Side-chain replacements in a nanobody against a DUF722 protein

The target is a DUF722 domain-containing protein from Lactobacillales, possibly a single domain of it.

Target sequence: MKKSNFKYIEDLIRKHRYIEQIINKRVNELMAPYREDVDQNIGGSSGGFISNTTEKMALIVSEDLQLKHIKAVDSILTKIIDNLPEEHRKIIELRYWSKRRNITWAWVSMHSCYSERACYKIRDKVVMDIYDQMIEKGLIVQF

Starting nanobody, numbered sequentially along the chain: DVQLVESGGGLVQPGGSLRLSCAASESFFLFLTWAWYRQGPGEQRELVAVITPWGSTKYADSVKGRFTISRDNAKNMVYLLMSNLRPEDTAVYYCNRVGGEPWGQGTQVTVSS

Backbone model:
């Protein structure tokens, strides 16, 4: 695994708790041009081009490749993190989802039942499991 | 609702170096492929470099080996390190997500003796 892939997956773990908000924001962005048209129309002001506005918005959202990608990534993270032993999930929470700044693996070790070396091994396994699933599903593509 | 702020351009002699920065107010930054483009006077905007979320890069042949694109996902920043600059690199440089609008103001790079 390249270092940039490892870092990307760590960034995904950091964002995982906010992924639903990110998805909703993308949906709203995709709908904004049509929402403005719909909100300004009174009584179906346009012919065949606008009569399908709701269906057009649904198609745009369903066909959006960024949303498909984000949802697939979220599915992988949810599956792997939810299936962790509670004590392993705790080190992920301490490292990536704490409100404290400058969290180190030494700090995580002190607040868990694991040595710093064991924390690294648990992290590496989680990251590798996410990577393997992303490769299998074609979510990481090299030029 | 995307804002793109390019900076770091300027006047430089041939063979010189510049580092361009792009600040993106984009919540989807992590998930997007980012790119640098450039536009010379009277020319169409052309792709210079791209970088995927996982760090894979590709360059236009005219800049390959001289330019390096990078990103900082924590800061929502994209960078272009330009080395061994030539007069033909003179342009306004823009960043954007691939396929994205709107565009920022860009940053002017001028290479002349």
């Amino acid at each position: 695994m390249k270092k940039s892939n490892f870092k990307y997956i760590e960034d995904l773990i950091r964002k995982h708790r906010y992924i639903e908000q990110i998805i909703n924001k993308r949906v709203n962005e995709l709908m904004a041009p049509y929402r403005e048209d719909v909100d300004q129309n009174i009584g179906g002001s346009s012919g065949g081009f606008i009569s399908n506005t709701t269906e057009k918005m649904a198609l745009i959202v369903s066909e959006d490749l960024q949303l498909k990608h984000i949802k697939a990534v979220d599915s992988i993270l949810t599956k792997i993190i939810d299936n962790l032993p509670e004590e392993h999930r705790k080190i992920i929470e301490l490292r990536y989802w704490s409100k404290r700044r400058n969290i180190t693996w030494a700090w995580v070790s002190m607040h868990s039942c694991y040595s710093e070396r064991a924390c690294y091994k648990i992290r590496d396994k989680v990251v590798m499991d996410i990577y393997d699933q992303m490769i299998e599903k074609g979510l990481i593509v090299q030029f | 609702d995307v804002q793109l702020v390019e900076s770091g351009g300027g006047l430089v002699q041939p063979g010189g170096s510049l580092r361009l920065s792009c600040a993106a107010s984009e919540s989807f930054f992590l998930f997007l492929t980012w790119a640098w483009y450039r536009q010379g006077p009277g020319e169409q905007r052309e792709l210079v470099a791209v970088i995927t979320p996982w760090g894979s890069t590709k360059y236009a042949d005219s800049v390959k080996g001289r330019f390096t694109i990078s990103r900082d996902n924590a800061k929502n920043m994209v960078y272009l390190l330009m080395s061994n600059l030539r007069p033909e690199d003179t342009a306004v440089y823009y960043c954007n997500r691939v396929g994205g609008e709107p565009w920022g103001q860009g940053t002017q790079v001028t290479v002349s003796s």

Every structure and binding effect described here is a computational prediction, not a measurement.

The first mutant carries P53S and S56A, both in CDR2. Should these be adopted, the target is predicted to be held more weakly. In the starting nanobody, P53 rests against target Y8, while S56 touches target Q142 and F143 and hydrogen-bonds to the F143 backbone. The mutant cannot be placed reliably. Serine lacks proline's rigid ring and alanine lacks serine's hydroxyl, so either change could be responsible. The starting sequence remains the working design.

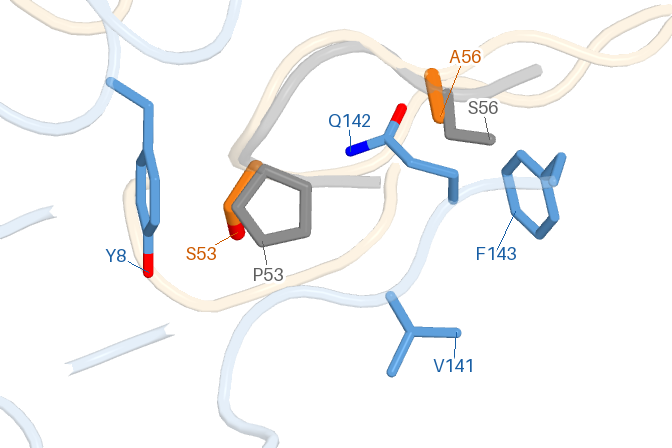
P53S and S56A beside target Y8, Q142 and F143, with old side chains gray, new ones orange and target residues blue. These views use one predicted model apiece and draw its polar contacts as dashes; some don't hold up in repeat predictions, and the text doesn't count them.

Next come F31D in CDR1 and T57I in CDR2. This mutant is predicted to bind more weakly than the working design. Binder F31 lies on a nonpolar helical patch made of target L12, I19, I22 and I70, whereas T57 only grazes target F143. No dependable model of the complex emerges. Putting a charge into that patch is the likelier cause, although the replacements are not tested separately. Neither is kept.

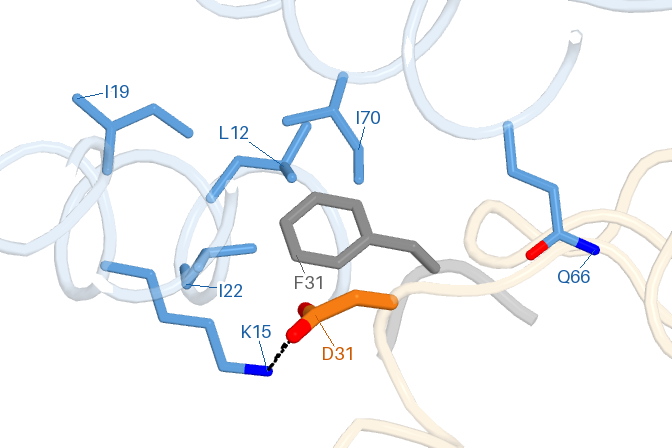
F31D among target L12, I19, I22 and I70.

Judged against the working design, a mutant with L32I in CDR1 and T52V in CDR2 has a predicted hold that is neither firmer nor looser. Binder L32 sits against target Q66 and T52 against target F143, and their successors hardly reach these partners. Binder V50 also loosens from F143, and S56 loses its Q142 contact and its hydrogen bond to F143. The contacts do not explain why this costs so little. The working design is unchanged.

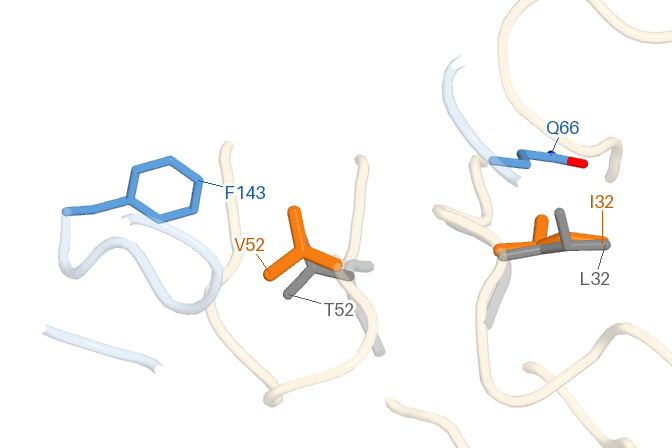
L32I and T52V with target Q66 and F143.

With F28I in CDR1, the target is expected to be held more tightly. The phenylalanine spans target I22, K25, R26 and I70. Isoleucine keeps R26 and I70, gives up the others and reaches Q66. Nearby, binder S27 gains a hydrogen bond to target E29, while F31 leaves target I22 and S56 no longer lies against Q142. A compact aliphatic side chain may fit between these helical residues better than a flat ring. This mutant becomes the working design.

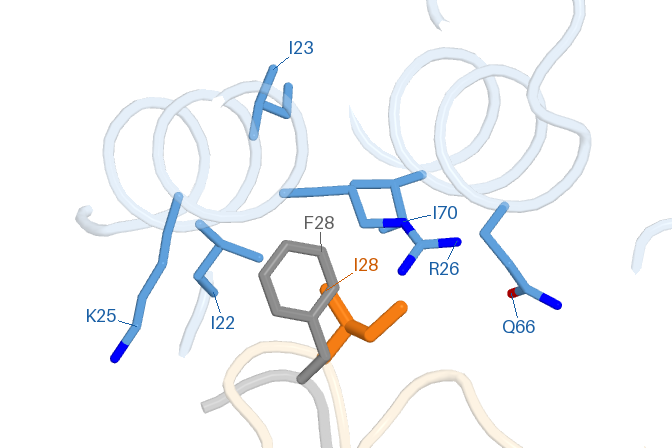
F28I among target I22, K25, R26, Q66 and I70.

The F31Y mutant is predicted to bind about as strongly as the working design. Binder F31 now touches target L12, H69 and I70, and tyrosine preserves these contacts while adding I22. The patch appears to accept a hydroxyl as long as the aromatic ring remains, but there is no clear gain, and phenylalanine stays.

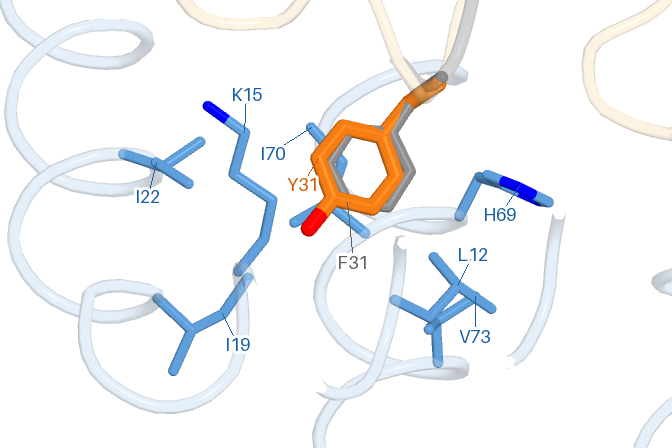
F31Y among target L12, I22, H69 and I70.

Against the working design, the predicted hold of a mutant combining I28Q and L32W is far looser. Binder I28 lies against target R26, Q66 and I70, and L32 shares Q66. With both replaced, the nanobody's position becomes uncertain. Glutamine brings a polar amide to a partly nonpolar site, and tryptophan may be too bulky beside it, but their effects cannot be separated. Both are set aside.

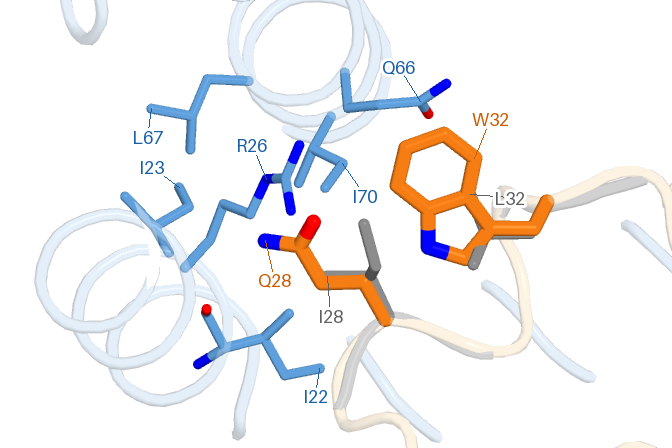
I28Q and L32W, overlaid on the earlier design's pose, with target R26, Q66 and I70.

Should L30Y in CDR1 and W54P in CDR2 be adopted, the predicted binding becomes far weaker. Binder L30 nestles among target Y8, D11, L12 and K15. W54 covers target N5, Y8, I140 and V141, and hydrogen-bonds to S4 through its own backbone and to the backbone of V141. The mutant yields no trustworthy complex. Proline removes both the large ring and the backbone NH, and tyrosine may crowd the leucine's niche, so either could do the damage. Neither is retained.

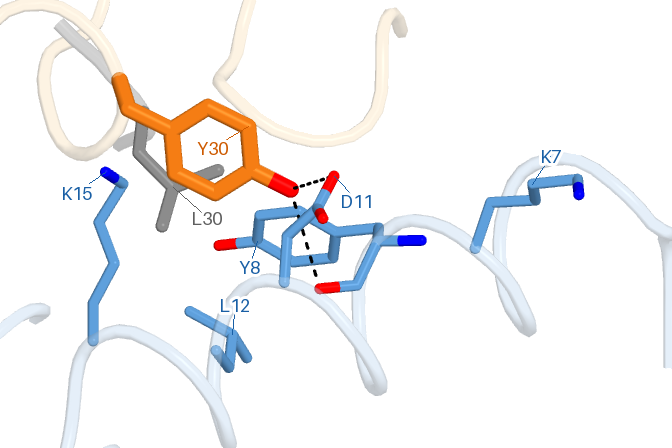
L30Y beside target Y8, D11, L12 and K15.

P53I, on its own, gives a mutant computed to bind far more weakly than the working design. Proline's contact with target Y8 looks modest, yet with isoleucine no reliable binding arrangement is found. Since both a small polar residue and a larger nonpolar one accompany a loss here, proline probably contributes by shaping the loop that presents binder W54. P53 stays.

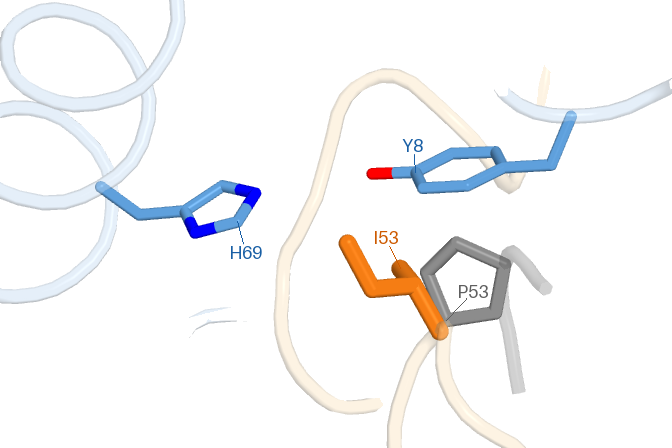
P53I near target Y8 and H69.

Compared with the working design, the mutant bearing S27R and L32Y in CDR1 has a looser predicted hold. Binder S27 touches target K25 and hydrogen-bonds to E29. Arginine still touches K25, but loses the hydrogen bond and brings positive charges together. Y32 keeps leucine's contact with target Q66. The nanobody shifts, with I28 trading target Q66 for I22. Repulsion is a plausible contributor, though tyrosine may share the responsibility. The pair is dropped.

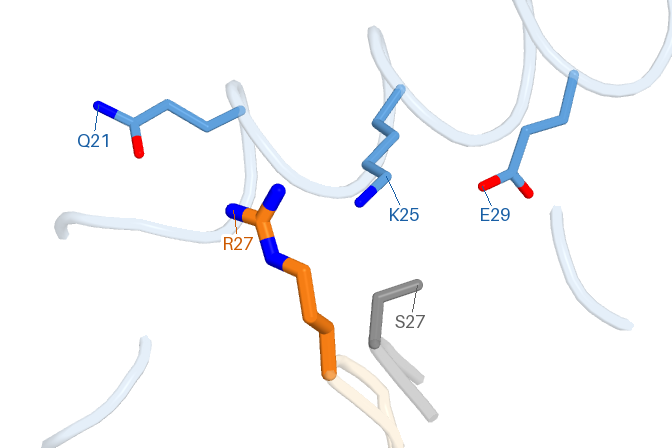
S27R near target Q21, K25 and E29.

If S27N is adopted alone, the target is expected to be held far more weakly. Asparagine could in principle hydrogen-bond as serine does to target E29, but the mutant has no convincing placement on the target. Polarity alone therefore seems insufficient, and the small size of serine may matter in this part of the loop. S27 is kept.

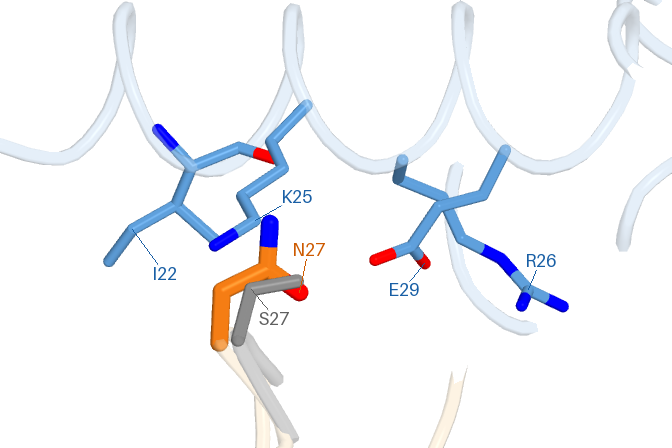
S27N, overlaid on the earlier design's pose, with target K25, R26 and E29.

The next mutant combines I28L, T52A and S56D, and is predicted to bind more strongly than the working design. Leucine keeps target R26 and I70 but releases Q66, and alanine touches target F143 as threonine does. Binder S56, by now hydrogen-bonded to target Q142, gives way to an aspartate that forms a salt bridge with target K2 and a hydrogen bond to the F143 backbone, while still lying against F143. Elsewhere, binder F31 regains target I22 and S27 loses its bond to E29. The new charge pair is an attractive explanation, but no mutant isolates it. All three replacements enter the working design.

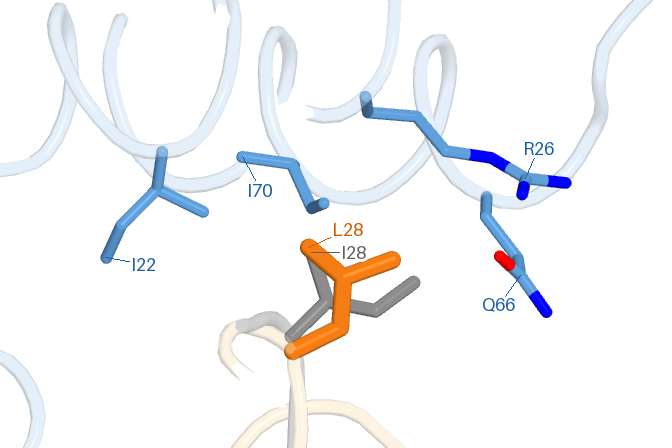
I28L among target I22, R26, Q66 and I70.

Set beside this working design, a mutant with S27F and W54L has a far looser predicted hold. Binder S27 touches target K25, while W54 covers target Y8, I140 and V141 and hydrogen-bonds to S4 and V141. The complex can no longer be modelled with confidence. Phenylalanine again enlarges position 27, and leucine lacks tryptophan's broad surface and ring NH. Either could account for the loss, and neither is carried forward.

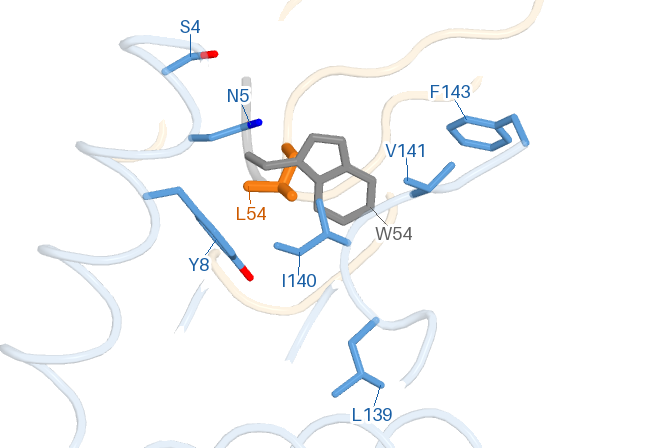
W54L beside target S4, Y8, I140 and V141.

Should F31Y and L32F be adopted together, the target is predicted to be held more tightly. Binder F31 contacts target L12, I22 and I70, whereas tyrosine leaves I22 and extends to K15, I19 and V73. F32 lies against target Q66, as leucine does. The neighboring loop residues change partners too: binder E26 forms a salt bridge with target R26, and S27 leaves target K25 to hydrogen-bond with R26 and, through its backbone, K15. Since F31Y alone makes little difference in an earlier background, the gain may come from F32 or from the combination. Both join the working design.

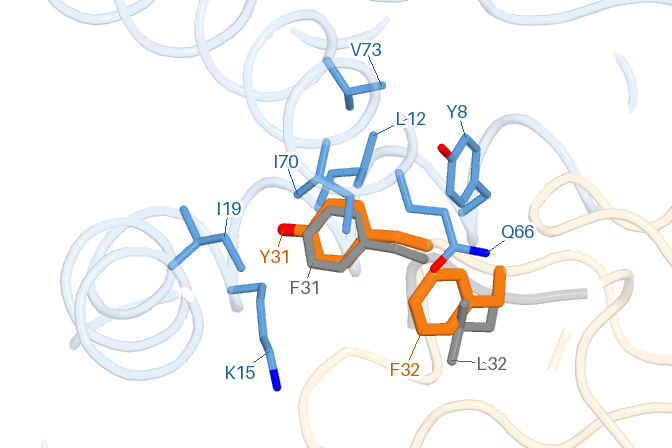
F31Y and L32F with target L12, K15, I19, Q66, I70 and V73.

The F32V mutant is computed to bind far more weakly than the working design. Valine scarcely reaches target Q66, and binder L28 now contacts that residue. Binder E26 loses its salt bridge to target R26 and sits near the like-charged E29, while S27 gives up its hydrogen bonds and returns to target K25. This suggests that, in this background, the ring at position 32 supports the arrangement of CDR1 beyond its own contact. F32 stays.

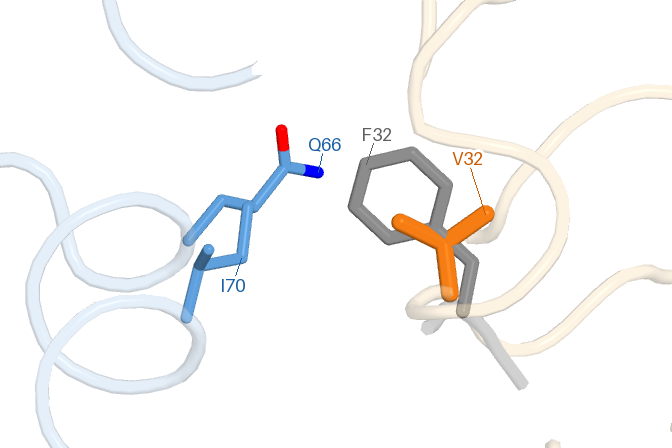
F32V beside target Q66 and I70.

Judged against the working design, the predicted hold of the V50P mutant, altered in CDR2, is looser. Valine only brushes target F143 and proline sits more fully against it, so the contacts do not explain the loss. Proline's restricted backbone may disturb the strand leading into the loop. Valine is retained.

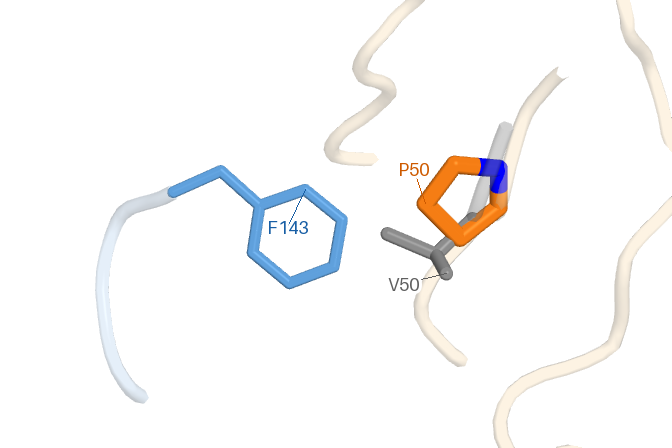
V50P beside target F143.

The best design overall carries F28L, F31Y, L32F, T52A and S56D. It is modelled with confidence and predicted to bind far better than the starting nanobody.

Final sequence: DVQLVESGGGLVQPGGSLRLSCAASESLFLYFTWAWYRQGPGEQRELVAVIAPWGDTKYADSVKGRFTISRDNAKNMVYLLMSNLRPEDTAVYYCNRVGGEPWGQGTQVTVSS

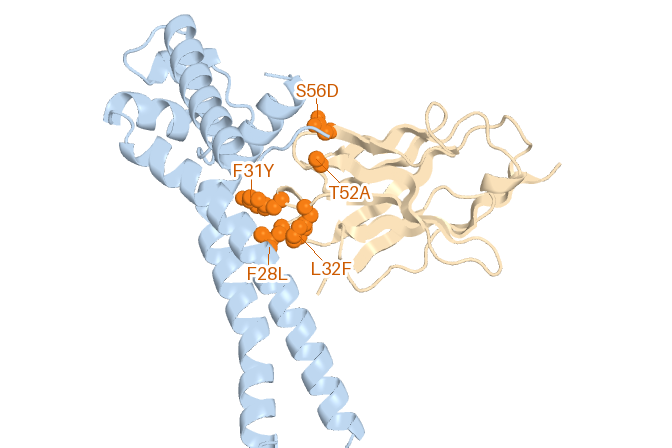
The final complex, with the target pale blue, the nanobody pale orange and side chains that differ from the start as orange spheres.

On the target's helices, the predictions favor nonpolar cover from CDR1: an aliphatic residue at binder position 28 against target I22 and I70, leucine at 30 beside Y8 and L12, an aromatic ring at 31 over L12, I19 and I70, and phenylalanine at 32 against Q66. Near the target's chain ends, they favor binder P53 and W54 against Y8, with the tryptophan reaching I140 and V141, and designs with a small residue at 52 and aspartate at 56, which joins target K2 and F143. Around these, the model pairs binder E26 and S27 with target R26, framework N73 with target D11, and CDR3 R97 with target E63, although E26, N73 and R97 are never varied.

The clearest changes to avoid, each tested alone, are asparagine at 27, valine at 32, proline at 50 and isoleucine at 53. With less certainty, because they come in pairs, the predictions also argue against other large residues at 27, glutamine at 28, tyrosine at 30, a charge at 31 and loss of the tryptophan at 54.